Interviewer: The target is Protein SCO1/2 from Paracoccaceae: MGIDLGHGDYVLAGTDGQPFTEDTLRGAPTAVFFGFAHCPEVCPTTLSDIDRWQAELADAGEDPLRTYFVTVDPERDTVEMMADYVGWVPDVVGVSGSRDEIDKAIRAFRVYASKVPLEGGDYTMDHSAFVLLFDDRGNFFEPIRYQEELESAMAKIRQVTAM

The starting binder is a nanobody, numbered sequentially along its chain: QVQLVESGGGLVQAGGSLRLSCAASRRLDYFFNMAWFRQAPGKEREFVAKINIDDGSTTYGDSVKGRFTISRDNAEYLVYLQMDSLKPEDTAVYYCAAGVGELPGEREDDYDYWGQGTQVTVSS

This is the structural model for those sequences.
Amino acid sequence: MGIDLGHGDYVLAGTDGQPFTEDTLRGAPTAVFFGFAHCPEVCPTTLSDIDRWQAELADAGEDPLRTYFVTVDPERDTVEMMADYVGWVPDVVGVSGSRDEIDKAIRAFRVYASKVPLEGGDYTMDHSAFVLLFDDRGNFFEPIRYQEELESAMAKIRQVTAM
Amino acid sequence: QVQLVESGGGLVQAGGSLRLSCAASRRLDYFFNMAWFRQAPGKEREFVAKINIDDGSTTYGDSVKGRFTISRDNAEYLVYLQMDSLKPEDTAVYYCAAGVGELPGEREDDYDYWGQGTQVTVSS
Repeated sequence: MGIDLGHGDYVLAGTDGQPFTEDTLRGAPTAVFFGFAHCPEVCPTTLSDIDRWQAELADAGEDPLRTYFVTVDPERDTVEMMADYVGWVPDVVGVSGSRDEIDKAIRAFRVYASKVPLEGGDYTMDHSAFVLLFDDRGNFFEPIRYQEELESAMAKIRQVTAM
Repeated sequence: QVQLVESGGGLVQAGGSLRLSCAASRRLDYFFNMAWFRQAPGKEREFVAKINIDDGSTTYGDSVKGRFTISRDNAEYLVYLQMDSLKPEDTAVYYCAAGVGELPGEREDDYDYWGQGTQVTVSS
């Protein structure tokens, strides 16, 4: 039996027109990444890594990894903004919602997110850079670390899909 | 299942040193933080030290700063607590803890897995 990471009473909205709740983690192996659209390097790099993982699966004739990109900055990242931001990566669903529901998800997934003020009243976000893998029962399986070697990330992905 | 097993506890004279070990049944990078807590008789469990598995950074409780060092061996799945300049007030059961997910790691509730503890007794 796994730990309760990712479980909670959050209700968010996906770019696929479906709700994102703890039940979303069940039914297929799932990757979840927390970020935001104004992120200068970590999020584009991670999305590029995800695109590479999906390509490796497709080249091997394997099903794509169901993947969710959840914003930590819902005040700026609407569902429409998220759709534009993730739309170039296959099989990634953007996720947004109210600040209160995003805060519930941040706690449930045990991710870090904090506003960092910038000059002129703007801000950026400090946030976790892990991609969290869940098995088809919704149990936390493994983290994939920022810029983890492709071979290592693919091994984790293939292991969770073989379960 | 994840298991943590402490070792290295014992009786030591004040001013002495002792090294505790915690063996994990999984690769350490499965976890985000690993830590030592301690519980003296009649007291609540107290944070001693943590190590962030991702970046190697360490944090210490005020009562042990400068005397205790947390470290790890990723290849052997081990976390250590080197305890120097031991005092009678360091007498406690020491627990290894490990947590998944990016939590601060200074509270009991931030940890998912716990060892059974090892007794450290510092005599005057």

Where do they meet?

Designer: The target offers hydrophobic Ile3, Leu5, Phe130, Leu132, Phe140 and Pro143, alongside polar Ser128 and charged Arg110, Glu142, Arg145 and Lys156. The binder reaches this site through its three CDR loops. Every structure and outcome here is computed, not measured.

Interviewer: Would Glu102 to Gln with Arg107 to Glu, both in CDR3, bind better or worse than the start?

Designer: Worse, by prediction. Gln102 trades a hydrogen bond to target Ser128 for bonds to nearby backbone, while binder Val100 loses its backbone bond to target Arg110. Position 107 has no steady contact either way, but neither mutation is isolated. The start remains our working design.

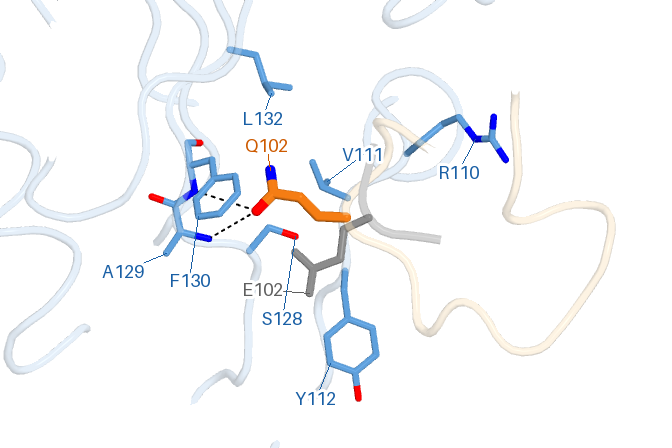
Glu102 to Gln, old side chain gray and new orange, with target residues including Arg110, Ser128 and Phe130 in blue. Here and below, any dashes link polar atoms that lie close in one sampled model; the discussion ignores those that don't recur across predictions.

Interviewer: A colleague thinks Glu102 to Trp with Tyr113 to Val, also in CDR3, binds more poorly. Is that so?

Designer: Yes, the prediction agrees. Trp102 gives up the hydrogen bond to target Ser128, and the smaller Val113 loses touch with target Ile3. Either loss could matter.

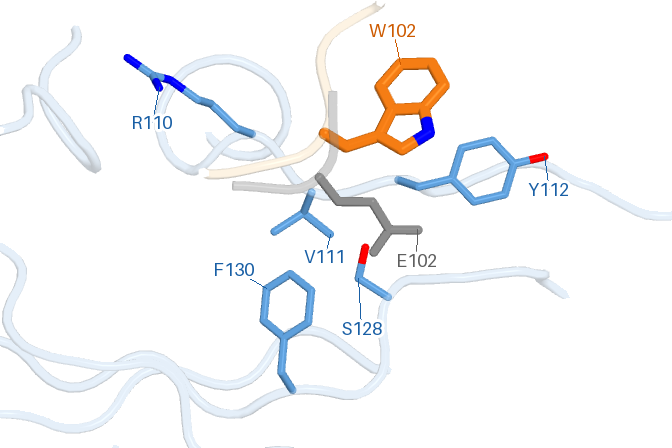
Glu102 to Trp, with target Arg110, Tyr112 and Ser128.

Interviewer: Does Gly101 to Leu, in CDR3, hurt or help?

Designer: It hurts predicted binding badly. Glycine only grazes target Leu5 and Arg110. Leucine presses against both, but the binder shifts, and its Arg27 loses a salt bridge to target Glu142. There is probably too little room here.

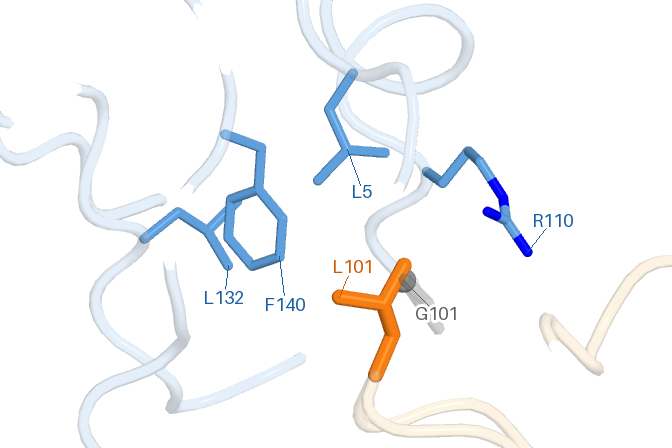
Gly101 to Leu, with target Leu5 and Arg110.

Interviewer: Take Ile53 to Gln in CDR2 with Glu102 to Asp. Is the effect on affinity positive, negative or null?

Designer: Positive, as modelled, and both mutations enter the working design. Position 53 just brushes target Arg145 before and after. The shorter Asp102 keeps the bonds to target Arg110 and Ser128 and leans on Phe130 instead of Tyr112. Binder Asp29 also gains salt bridges to target Arg145 and Lys156. Neither mutation can take sole credit.

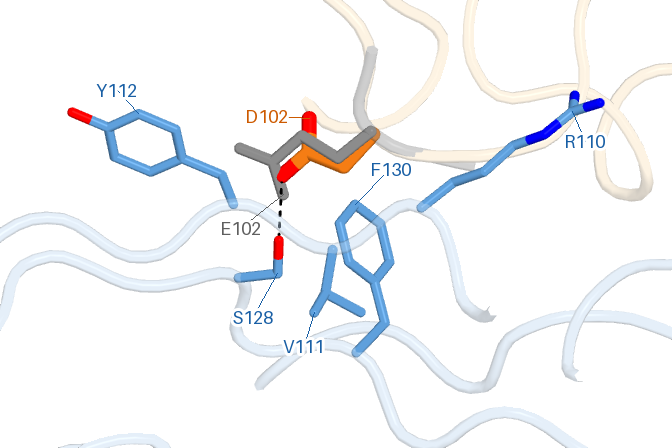
Glu102 to Asp, with target Arg110, Tyr112, Ser128 and Phe130.

Interviewer: With Val100 to Met, in CDR3, does the binder become less sticky?

Designer: Yes, far less, by prediction. Valine nestles against target Ile3, Leu5 and Phe140. Methionine loses Leu5, and binder Leu103 comes off target Arg110. Being hydrophobic is apparently not enough; shape matters too.

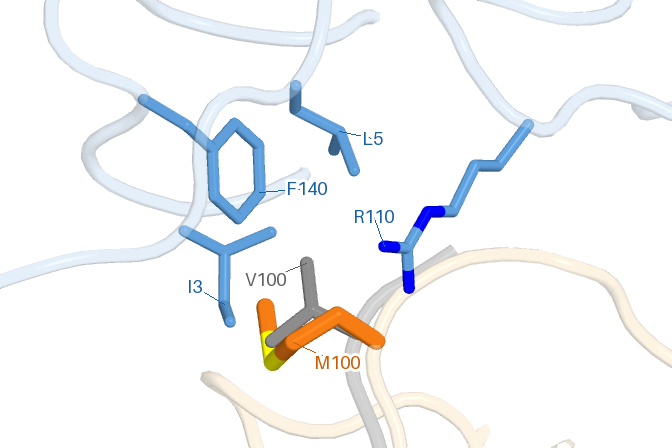
Val100 to Met, with target Ile3, Leu5 and Phe140.

Interviewer: Would Phe32 to Tyr in CDR1 with Asp102 to Gln bind better or worse?

Designer: Much worse, the prediction says. Phe32 lies against target Phe130, Phe140 and Pro143, whereas tyrosine keeps only Phe130. Gln102 loses the hydrogen bond to target Ser128, and the salt bridges from binder Asp29 disappear. The blame could be shared.

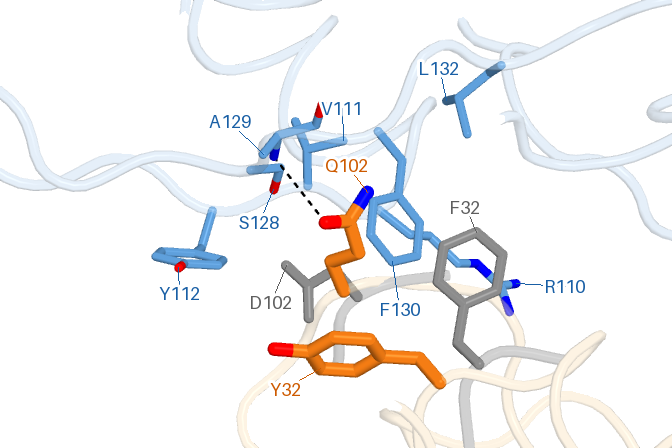
Asp102 to Gln and Phe32 to Tyr, with target Ser128, Phe130 and Leu132.

Interviewer: My colleague suspects Asp29 to Glu, in CDR1, weakens binding. Does it?

Designer: No, predicted binding is comparable. Glutamate loses a backbone hydrogen bond to target Arg145 but keeps the salt bridges to Arg145 and Lys156, so charge may matter more than length. We keep Asp29.

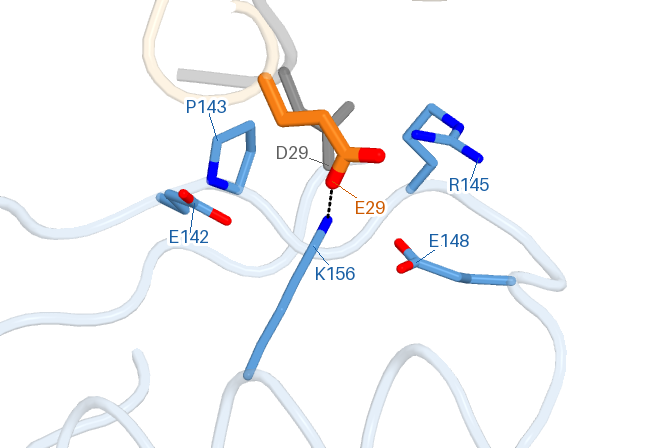
Asp29 to Glu, with target Glu142, Arg145 and Lys156.

Interviewer: Does Arg27 to Pro with Phe32 to Leu, both in CDR1, hurt or help?

Designer: It is predicted to hurt severely. Proline cannot replace Arg27's salt bridge to target Glu142, and leucine removes the ring lying against target Phe130 and Phe140. The variant has no reliable placement, so its new contacts are unknown.

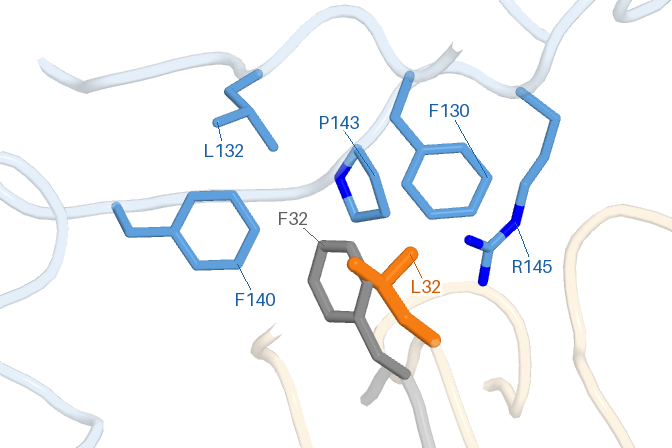
Phe32 to Leu, with target Phe130, Phe140 and Pro143.

Interviewer: Is the effect of Val100 to Trp positive, negative or null?

Designer: Strongly negative, as computed. No trustworthy complex emerges. Tryptophan is presumably too bulky for valine's place among target Ile3, Leu5 and Phe140.

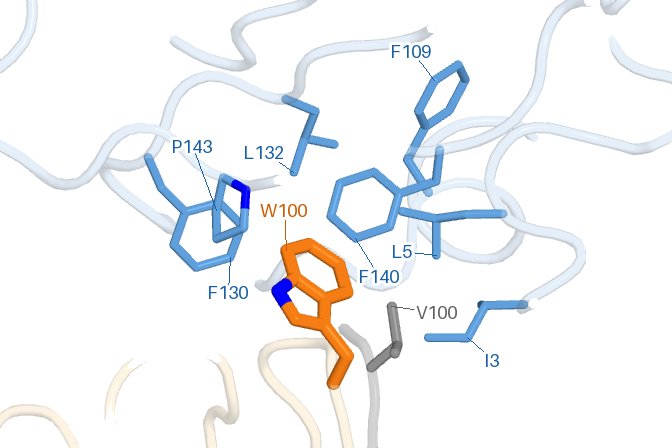
Val100 to Trp, with target Ile3, Leu5 and Phe140.

Interviewer: Does Val100 to Gly make the binder less sticky?

Designer: Yes, much less, in the prediction. Glycine hardly reaches target Ile3 and Leu5, and loses Phe140 and the backbone bond to Arg110. Binder Tyr30 and Phe32 pick up contacts nearby, but apparently cannot make up for valine.

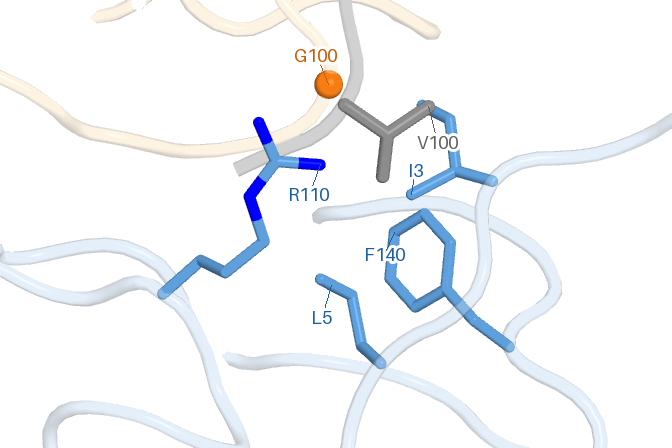
Val100 to Gly, with target Ile3, Leu5, Arg110 and Phe140.

Interviewer: Would Tyr113 to Val alone bind better or worse?

Designer: It is expected to bind far worse. Tyrosine rests on target Ile3, and with valine the binder finds no convincing position. The ring may cover Ile3 or support CDR3; that contact alone hardly explains so large a drop.

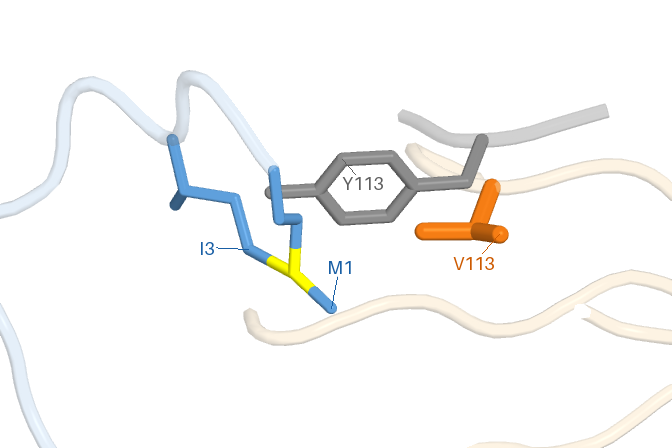
Tyr113 to Val, with target Met1 and Ile3.

Interviewer: My colleague expects poorer binding from Asp54 to Gly in CDR2 with Asp102 to Phe. Do you?

Designer: Yes, predicted binding is far poorer. Glycine removes Asp54's contact with target Phe130 and salt bridge to Arg145, while phenylalanine lacks Asp102's polar group for bonding to target Ser128. The placement is too uncertain to say more.

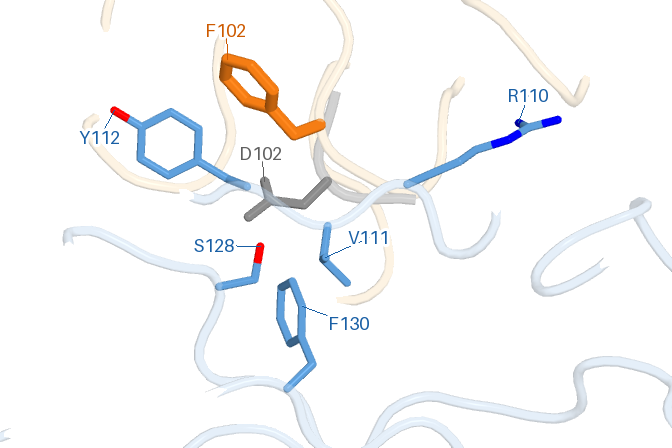
Asp102 to Phe, with target Arg110, Ser128 and Phe130.

Interviewer: Does Asp54 to Leu hurt or help?

Designer: It helps predicted binding, and joins the working design. Leucine gives up the salt bridge to target Arg145, yet still lies against that residue and Phe130, and adds Pro143. A hydrophobic side chain seems to suit those rings and the arginine's carbon stem better than a charge does.

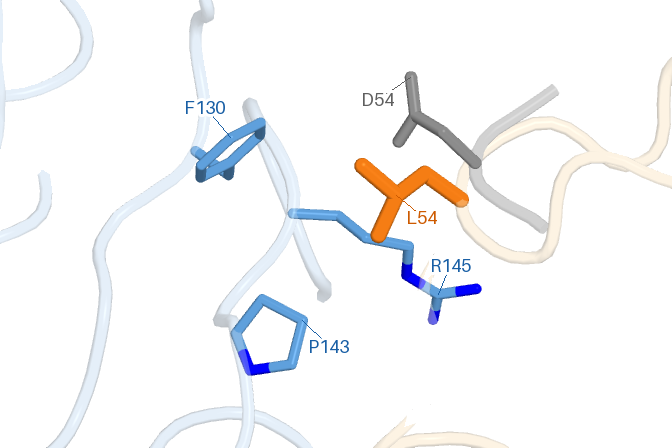
Asp54 to Leu, with target Phe130, Pro143 and Arg145.

Interviewer: Is Asp29 to Asn with Val100 to Ile positive, negative or null?

Designer: Negative for predicted affinity. Neutral Asn29 loses the salt bridge to target Lys156, and binder Arg26 loses its bridge to target Glu142. Isoleucine keeps valine's contacts, which points toward the lost charge, though its extra bulk may also count.

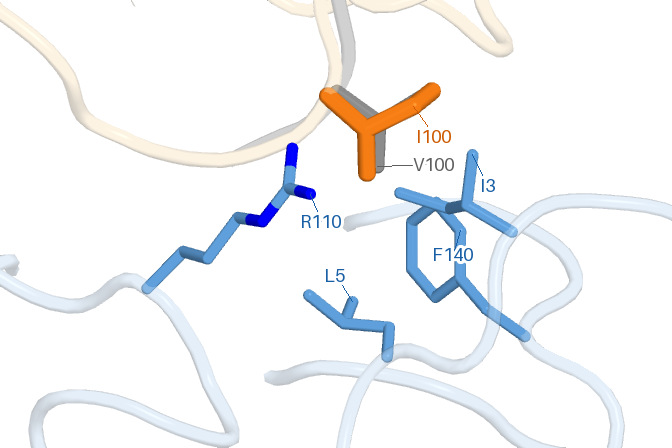
Val100 to Ile, with target Ile3, Leu5 and Phe140.

Interviewer: With Phe32 to Tyr alone, does the binder become less sticky?

Designer: Yes, far less, as modelled. Phenylalanine now sits among target Phe130, Leu132, Phe140 and Pro143. Tyrosine leaves them for Arg145, and the binder shifts. This hydrophobic cluster probably cannot accommodate the added hydroxyl.

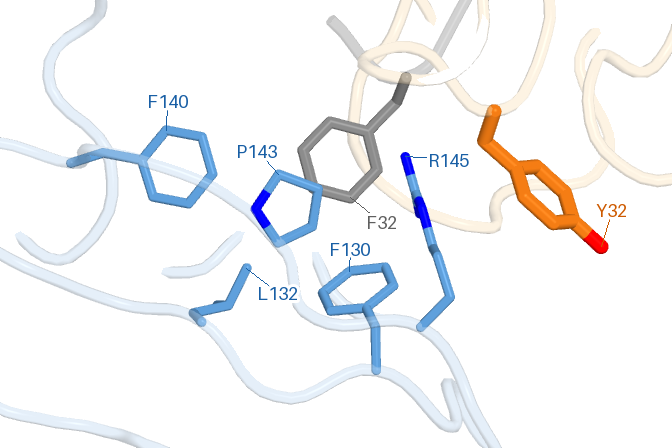
Phe32 to Tyr, with target Phe130, Leu132, Phe140, Pro143 and Arg145.

Interviewer: Would Phe32 to Tyr with Val100 to Trp bind better or worse?

Designer: Far worse, by prediction, with no dependable arrangement on the target. Both mutations enlarge side chains that meet target Phe140, and neither rescues the other.

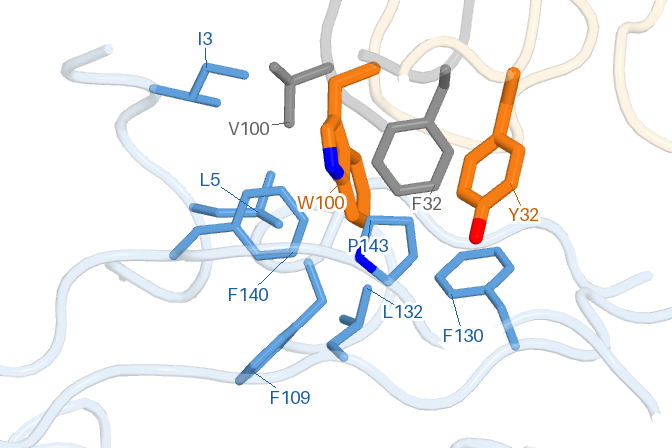
Val100 to Trp and Phe32 to Tyr, with target Leu5, Phe130 and Phe140.

Interviewer: My colleague thinks Asp29 to Ser with Tyr30 to Asp, in CDR1, binds more poorly. True?

Designer: Yes, much more poorly, as computed. Ser29 loses the salt bridge to target Lys156. Asp30 abandons tyrosine's contact with target Phe140 and Phe141 and puts a negative charge near Glu142, which likely repels it.

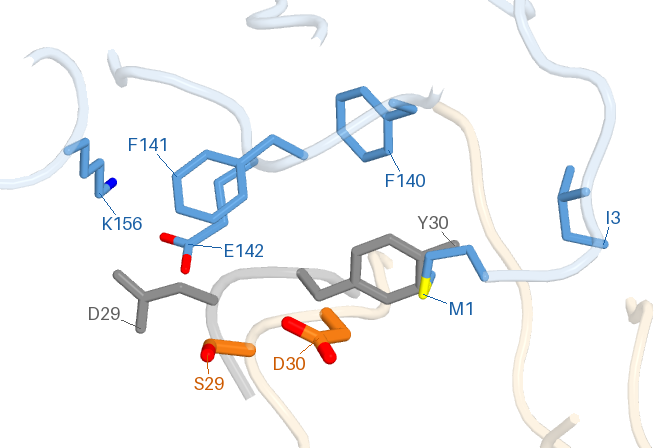
Tyr30 to Asp and Asp29 to Ser, with target Phe140, Phe141, Glu142 and Lys156.

Interviewer: Which design comes out best overall?

Designer: The one carrying Ile53 to Gln, Asp54 to Leu and Glu102 to Asp. It has a confidently modelled interface and is predicted to bind better than the start.

Its sequence is: QVQLVESGGGLVQAGGSLRLSCAASRRLDYFFNMAWFRQAPGKEREFVAKINQLDGSTTYGDSVKGRFTISRDNAEYLVYLQMDSLKPEDTAVYYCAAGVGDLPGEREDDYDYWGQGTQVTVSS

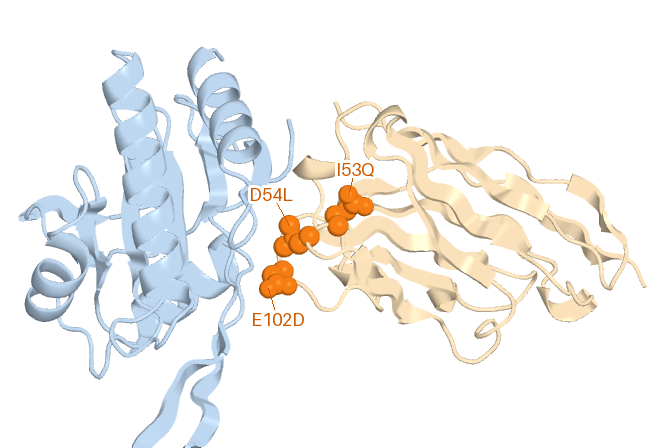
The whole final complex, target pale blue and binder pale orange, with side chains that differ from the start as orange spheres.

Interviewer: So what does this target want from a binder?

Designer: The predictions favor closely fitted hydrophobic side chains: Phe32 against target Phe130, Leu132, Phe140 and Pro143, Leu54 beside that cluster, Val100 against Ile3, Leu5 and Phe140, and Tyr113 on Ile3. They favor keeping Gly101, and probably Tyr30.

Polar support comes from binder Arg26 and Arg27 facing target Glu142, an acid at 29 facing Lys156, and Asp102 bonding to Ser128 and the Arg110 backbone, though that preference rests on paired mutations. The predictions argue against a hydroxyl at 32, a much larger or smaller residue at 100, bulk at 101 and trimming 113 to valine, and more tentatively against neutralizing 29 or placing an acid at 30.